The starting design is an 89-residue helical minibinder that lays its third helix across the strands and adjoining loops of PqqD, the pyrroloquinoline quinone biosynthesis peptide chaperone from Roseobacteraceae. Every structure and binding effect described here is computed, not measured.

Target sequence: MSADGQPQRLIVTGDMALALPRHVQLRYNKPREMWLLLAPERVLTPDPIAVVVLEKCDGAKSLHDIAVELSETYAAPVERIEADVIDMMQDLADKGFLTRTEAP

Starting design: GLKKEIKKLLKEYKKAHEEISKGEKGGKGSVEELQKDKNILYNYLKEILKLKKMLKDDDDELLNADIEILEIKVQLFQNYIESKIAALQ

A model of the two together, with the target as the first chain:
Amino acid sequence: MSADGQPQRLIVTGDMALALPRHVQLRYNKPREMWLLLAPERVLTPDPIAVVVLEKCDGAKSLHDIAVELSETYAAPVERIEADVIDMMQDLADKGFLTRTEAP
Amino acid sequence: GLKKEIKKLLKEYKKAHEEISKGEKGGKGSVEELQKDKNILYNYLKEILKLKKMLKDDDDELLNADIEILEIKVQLFQNYIESKIAALQ
Repeated sequence: MSADGQPQRLIVTGDMALALPRHVQLRYNKPREMWLLLAPERVLTPDPIAVVVLEKCDGAKSLHDIAVELSETYAAPVERIEADVIDMMQDLADKGFLTRTEAP
Repeated sequence: GLKKEIKKLLKEYKKAHEEISKGEKGGKGSVEELQKDKNILYNYLKEILKLKKMLKDDDDELLNADIEILEIKVQLFQNYIESKIAALQ
């Protein structure tokens, strides 16, 4: 347990519901025609699939549930999609762009 | 010009972020110190507003987007500080 507000490394799993913390914003930059993931001192340009996943990260849906929705959209095995989603979200979580919420 | 002033503010903001973050990790994360950090960030927002007033609707679209991004980044840092204050209370 972090007593001084420093988070432990979040190990992302499929049963987690994730969200952008208040200090992070996903935003479309129309003049540059690209998505930006904004934080106080850095900007990322997430790939299009990461954007689709992040738009579904509402703090309530688990990554597994998101993978199920995507498997229906892309006609691909849910296990493959979930592994890819976990990898993408792990990278972002390691960079401080995601926070865990408890999905009951 | 304005592009140089925006770059200067970006550099100053990055330095302010580093100083605030170091103070927090060094045990200076009291509510009072965090409120002072928020006030510092508010002053950056006032400088950004001044620069935005110097930009007109038909000015460089990319430059307008860049200053808006800087404004958002400073606001996001205020949100971060607010979350830290809330965690202490």

At one end of the interface, binder Glu61, Leu62 and Ala65 gather around target Pro31, while binder Asp66 pairs with target Arg32. In the middle, binder Ile69, Ile72, Lys73, Leu76 and Phe77 cover a largely nonpolar surface that includes target Leu36, Leu38, Pro40 and Val43. At the other end, the helix meets target Arg22 and His23. From the binder's first helix, His17 reaches target Glu41.

Mutations are always in the binder, and each mutant is compared with the parent sequence, meaning the best design up to that point.

Lys73Met replaces a lysine that rests against target Val43. Predicted binding after this mutation is stronger. The methionine keeps Val43 and also lies along target Pro40, Glu41 and Arg42, which suggests that a flexible, uncharged chain settles against this stretch better than one whose charged tip needs water. The mutation is carried forward.

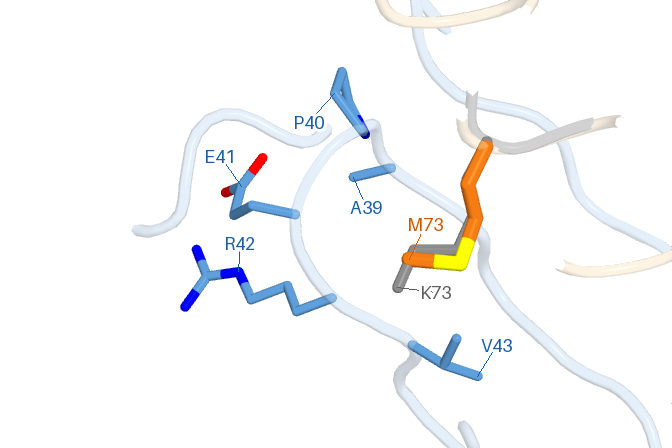
Lys73Met beside target Ala39 to Val43, with the old side chain in gray, the new one in orange and target residues in blue. Throughout, dashed lines are the polar contacts of just the one model drawn; some don't hold up in repeat predictions, and the text doesn't count them.

Ala65Ser adds a hydroxyl to a small side chain touching target Pro31. Binding to the target, as computed, improves. The serine stays against Pro31 and forms a hydrogen bond with target Asn29, probably gaining a polar partner at little cost in space. Ser65 joins Met73 in the parent sequence.

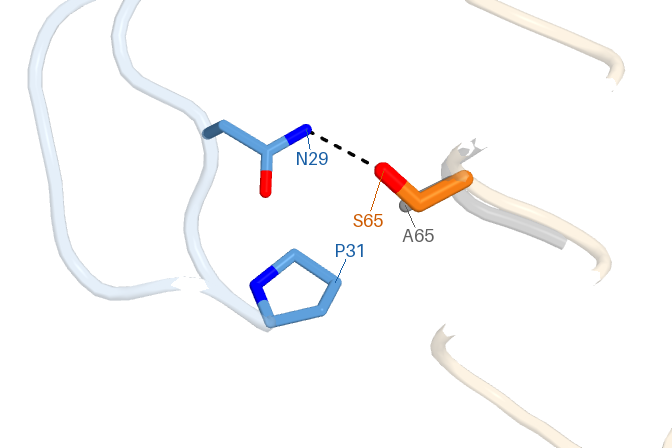
Ala65Ser with target Asn29 and Pro31.

Glu82Met changes a glutamate that forms a salt bridge with target Arg22. Once it is in the sequence, affinity is expected to be much lower. Methionine finds no lasting partner, binder Asn79 loses its hydrogen bond to the Arg22 backbone, and binder Met73 and Tyr13, a first-helix residue, lose contact with target Pro40. The charge pair may help seat this whole end of the helix.

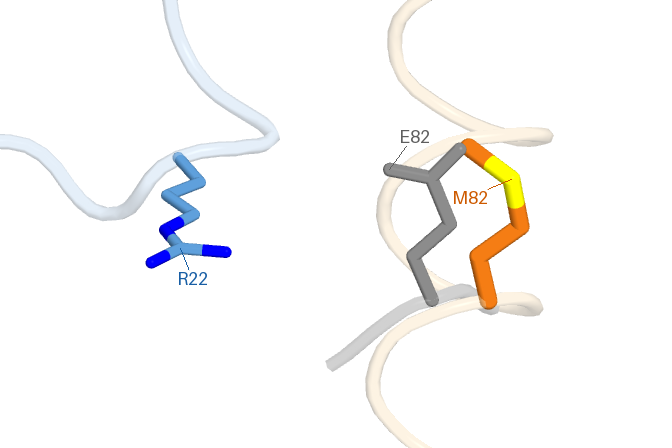
Glu82Met with target Arg22.

Met73Leu puts a branched side chain where methionine lies along target Pro40, Glu41 and Arg42. This mutant is predicted to bind far less avidly than the parent sequence. Leucine touches target Leu38 instead, and binder Leu76 leaves target Ala39. Binder Tyr13 loses both its packing against target Pro40 and its hydrogen bond to that backbone, which binder His17 takes up. Hydrophobicity alone seems insufficient without methionine's reach.

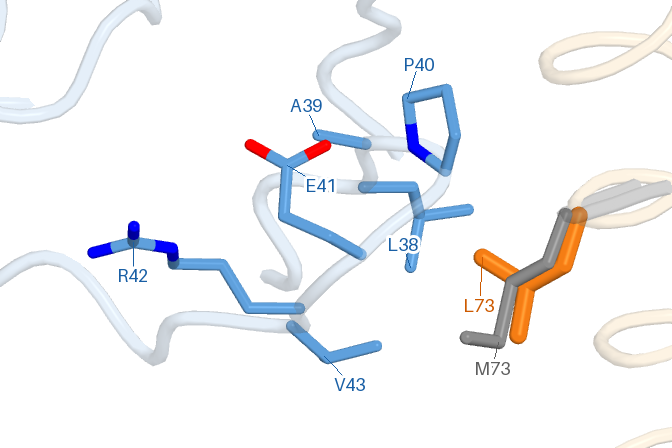
Met73Leu with target Leu38 to Val43.

Leu76Phe enlarges a leucine nestled among target His23, Val24, Gln25, Leu38, Ala39 and Pro40. In this mutant, the modelled interaction is greatly weakened. The binder cannot be placed reliably on the target, so no new contacts can be described. A rigid aromatic ring is plausibly too large for so enclosed a site.

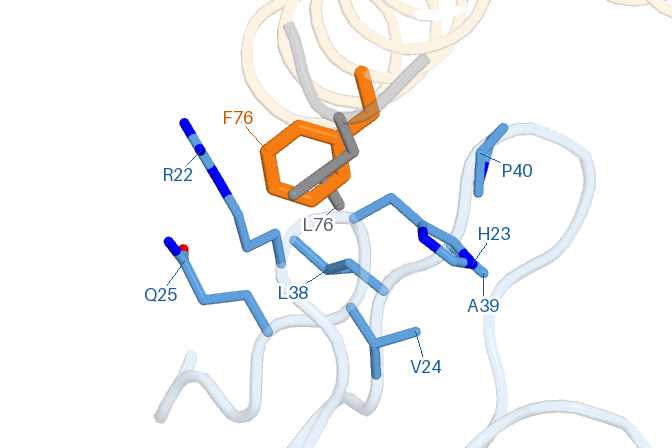
Leu76Phe among target Arg22 to Gln25 and Leu38 to Pro40.

Leu62Ala+Asn79Leu alters both ends of the interface: Leu62 lies against target Pro31 and Arg32, and Asn79 hydrogen-bonds to the backbone and side chain of target Arg22. By prediction, the pair sharply diminishes binding. Ala62 only grazes Arg32, Leu79 scarcely reaches Arg22, and binder Leu76 loses target Val24. Reduced packing, missing hydrogen bonds or both could be responsible.

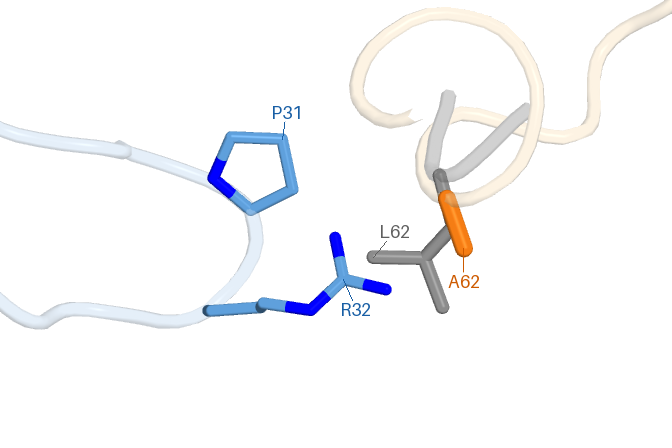
Leu62Ala with target Pro31 and Arg32.

Glu68Arg reverses the charge of a residue that forms a salt bridge with target Arg27. Computed binding after the mutation is about the same, and the parent sequence is retained. The new arginine sits near Arg27, where repulsion would be expected, so the contacts do not explain the tolerance.

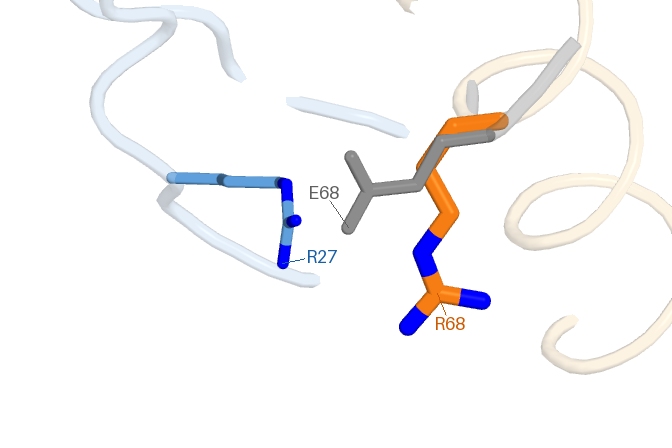
Glu68Arg with target Arg27.

Glu68Asp+Glu82Leu changes the glutamates paired with target Arg27 and Arg22, respectively. Predicted binding to the target is greatly reduced. Neither replacement holds a stable contact, and binder Tyr13 no longer rests on target Pro40. Given the earlier single mutants, position 82 is the likelier cause, although this pair cannot separate the effects.

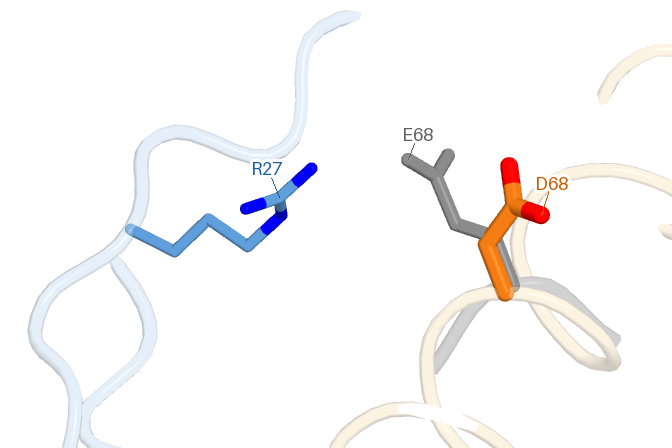
Glu68Asp with target Arg27.

Ile69Met+Tyr80Gln replaces an isoleucine on target Leu36 and a tyrosine on target His23. With both in the sequence, affinity is expected to be lower. Each new residue keeps its predecessor's partner, so the contacts offer no clear explanation. More flexible side chains might simply fit those surfaces less snugly.

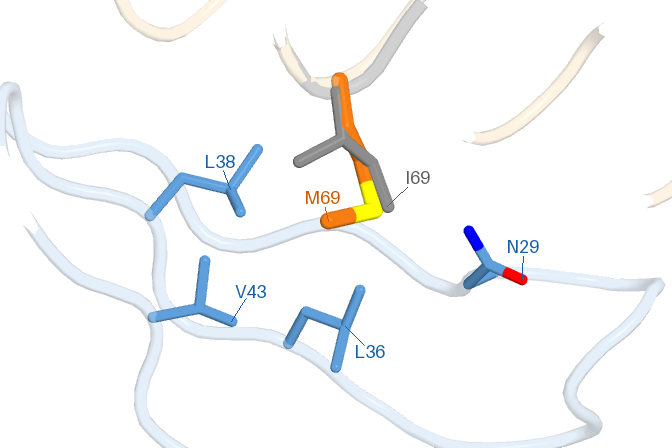
Ile69Met with target Asn29, Leu36, Leu38 and Val43.

Glu82Trp places a large aromatic residue where glutamate pairs with target Arg22. The mutant is predicted to bind less avidly than the parent sequence. Like methionine and leucine at this position, tryptophan makes no persistent contact with the target, which points to charge as the glutamate's useful feature.

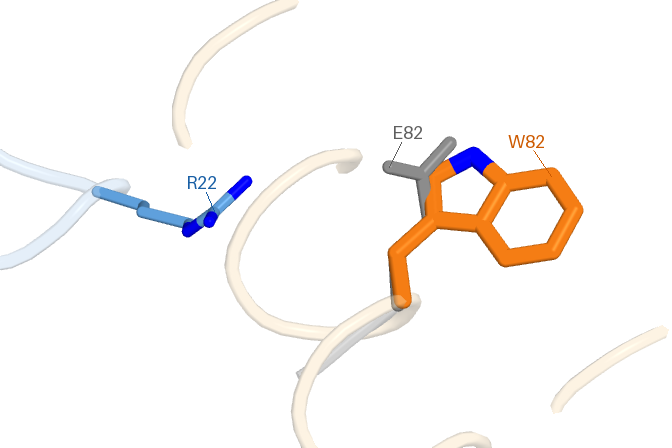
Glu82Trp with target Arg22.

Met73Phe+Tyr80His exchanges the methionine along target Pro40 to Arg42 and the tyrosine against target His23. The computed interaction is much weakened in this mutant. Phe73 touches target Arg42 and Val43, while His80 moves to target Pro40 and hydrogen-bonds to target Glu41. On the binder's first helix, Tyr13 loses Pro40, His17 trades packing on that proline for a hydrogen bond to its backbone, and Glu24 approaches the similarly charged Glu41. This rearrangement may be the cost, but it cannot be assigned to either mutation alone.

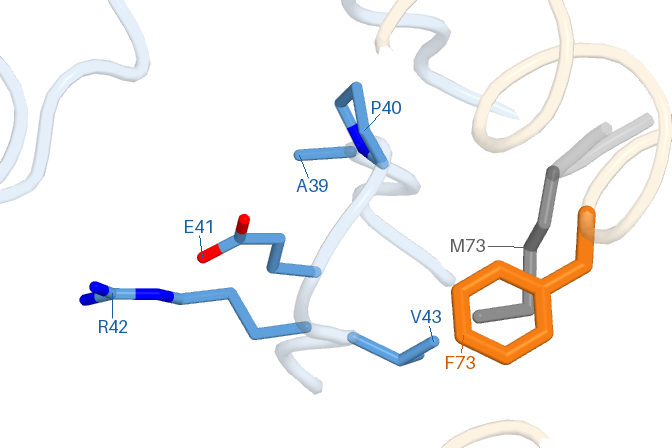
Met73Phe with target Ala39 to Val43.

Ile69Phe introduces a ring where isoleucine meets target Leu36. According to the prediction, it diminishes binding severely. Phenylalanine spreads over target Arg27, Asn29, Leu36 and Leu38, yet binder Tyr13 loses its hold on target Pro40 and binder Met73 loses target Glu41. The added bulk probably shifts the binder, gaining local contact at the expense of the fit farther along.

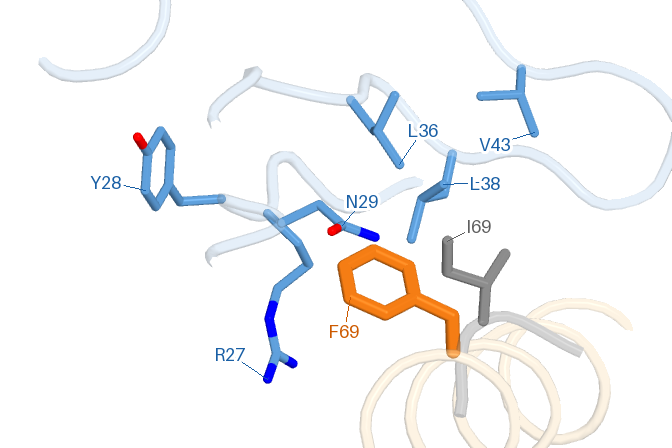
Ile69Phe with target Arg27 to Asn29, Leu36, Leu38 and Val43.

Asn79Ile+Ser83Asp changes two neighbors of target Arg22, an asparagine that hydrogen-bonds to it and a serine that only brushes it. Predicted binding after these mutations is stronger. Ile79 lies against Arg22 without the hydrogen bonds, and Asp83 adds both packing and a salt bridge to it, although binder Leu76 loses target Val24. A nonpolar residue and an acid plausibly suit the arginine's aliphatic stem and charged tip. Neither mutation is tested alone, and both enter the parent sequence.

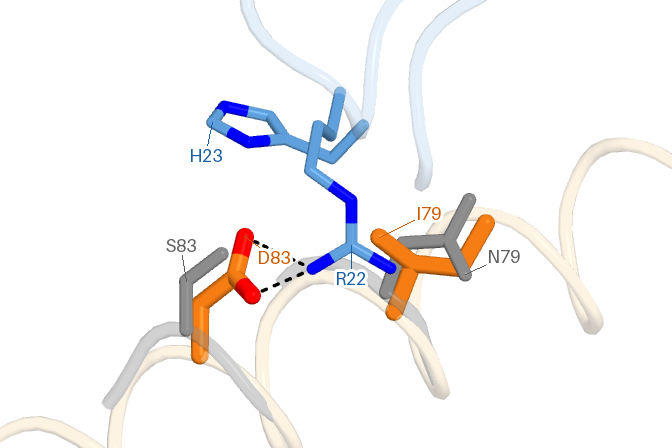
Asn79Ile+Ser83Asp with target Arg22 and His23.

Met73Leu is now made in this new background, where methionine spans target Pro40 to Val43. Modelled binding to the target is reduced. Leucine contacts target Leu38 and Val43 but misses the loop at Pro40 and Glu41. Binder His17 again replaces Tyr13 at the Pro40 backbone, and binder Leu76 loses target Ala39. New contacts from binder Ile69 to target Leu38 and from binder Ile79 to target His23 apparently do not compensate.

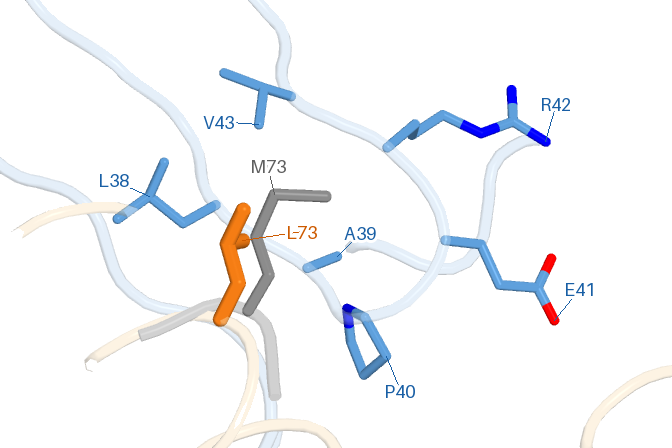
Met73Leu beside target Leu38 to Val43.

Ile72Lys brings a positive charge to a position lying against target Arg27 and Leu38. With it in place, predicted affinity is essentially unchanged, and the parent sequence stands. Lysine keeps Leu38 and reaches target Gln25, but its charge sits near Arg27, which loses its salt bridge to binder Glu68. The lysine's long hydrocarbon stem may stand in for isoleucine, and that bridge again looks dispensable.

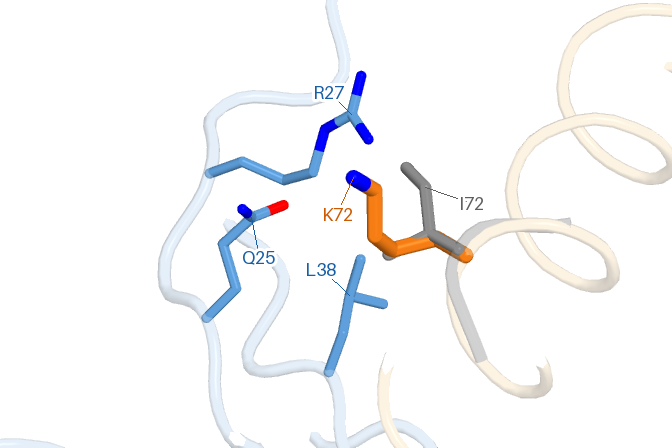
Ile72Lys with target Gln25, Arg27 and Leu38.

Lys14Arg+Met73Leu alters a first-helix lysine in marginal contact with target Glu41, together with the methionine covering target Pro40 to Val43. The mutant is expected to bind less avidly than the parent sequence. Arg14 does not engage the target consistently, and the other contacts change just as with Met73Leu alone, so the leucine probably accounts for the loss.

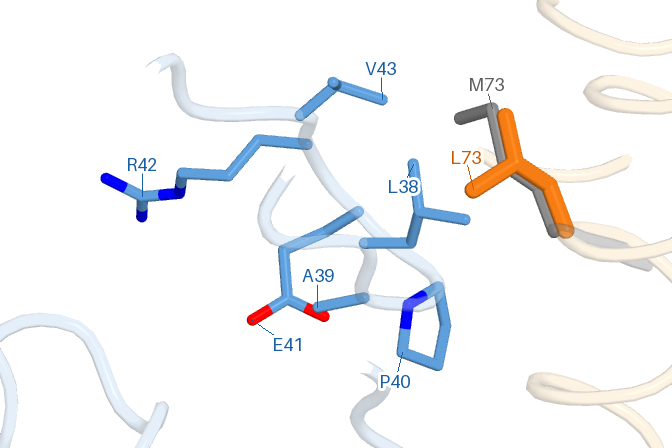
The Met73Leu mutation of this pair, with target Leu38 to Val43.

Leu76Ser puts a small polar residue in place of the leucine touching target His23, Gln25, Leu38, Ala39 and Pro40. In this mutant, the predicted interaction is weakened. Serine retains only His23 and Pro40, while binder Ile69 picks up target Leu38 and binder Ile79 picks up His23. The site is probably left underfilled.

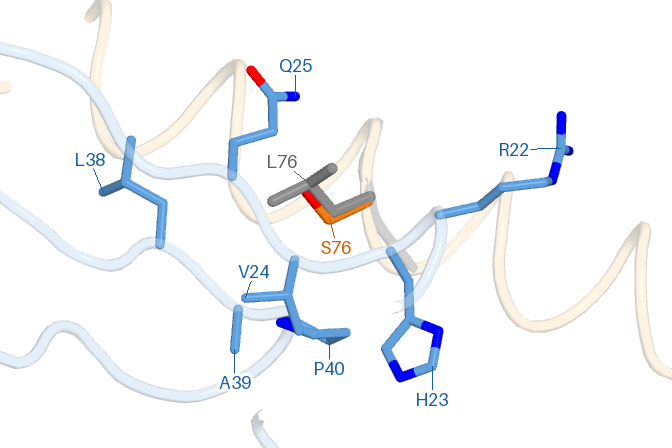
Leu76Ser among target Arg22 to Gln25 and Leu38 to Pro40.

The best design overall carries Ala65Ser+Lys73Met+Asn79Ile+Ser83Asp. It is predicted to bind far better than the starting design, and its interface is modelled with confidence.

Final design: GLKKEIKKLLKEYKKAHEEISKGEKGGKGSVEELQKDKNILYNYLKEILKLKKMLKDDDDELLNSDIEILEIMVQLFQIYIEDKIAALQ

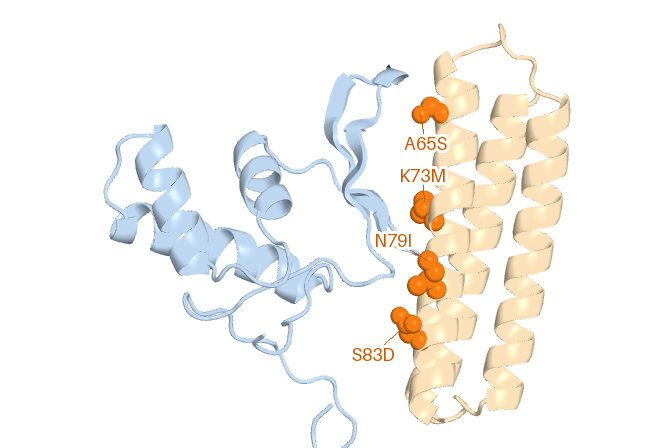
The final complex, with the target in pale blue, the binder in pale orange and side chains that differ from the start as orange spheres.

Against PqqD, the predictions favor a helix with a closely fitted nonpolar center and polar partners at either end. In the center, they favor leucine at binder position 76, between target His23 and Leu38 to Pro40, isoleucine at 69 over target Leu36, and a long, unbranched methionine at 73 along target Pro40 to Val43. Binder Tyr13, His17 and Phe77 also surround target Pro40, and loss of the Tyr13 contact accompanies many of the predicted declines.

At one end, the favored arrangement has a small hydrogen-bonding serine at binder position 65 facing target Asn29, with binder Leu62 and Asp66 retained beside target Arg32. At the other, binder Tyr80 stays against target His23, and target Arg22 appears to need an acidic partner. Binder Glu82 fills that role in the earlier designs. In the final one, Glu82 is still present, but Asp83 makes the salt bridge, with Ile79 alongside.

The predictions disfavor phenylalanine at binder positions 69 and 76, serine at 76, leucine at 73, and leaving target Arg22 without an acid. Binder positions 68 and 72, near target Arg27, are more forgiving, as each accepts a positive charge with little predicted change.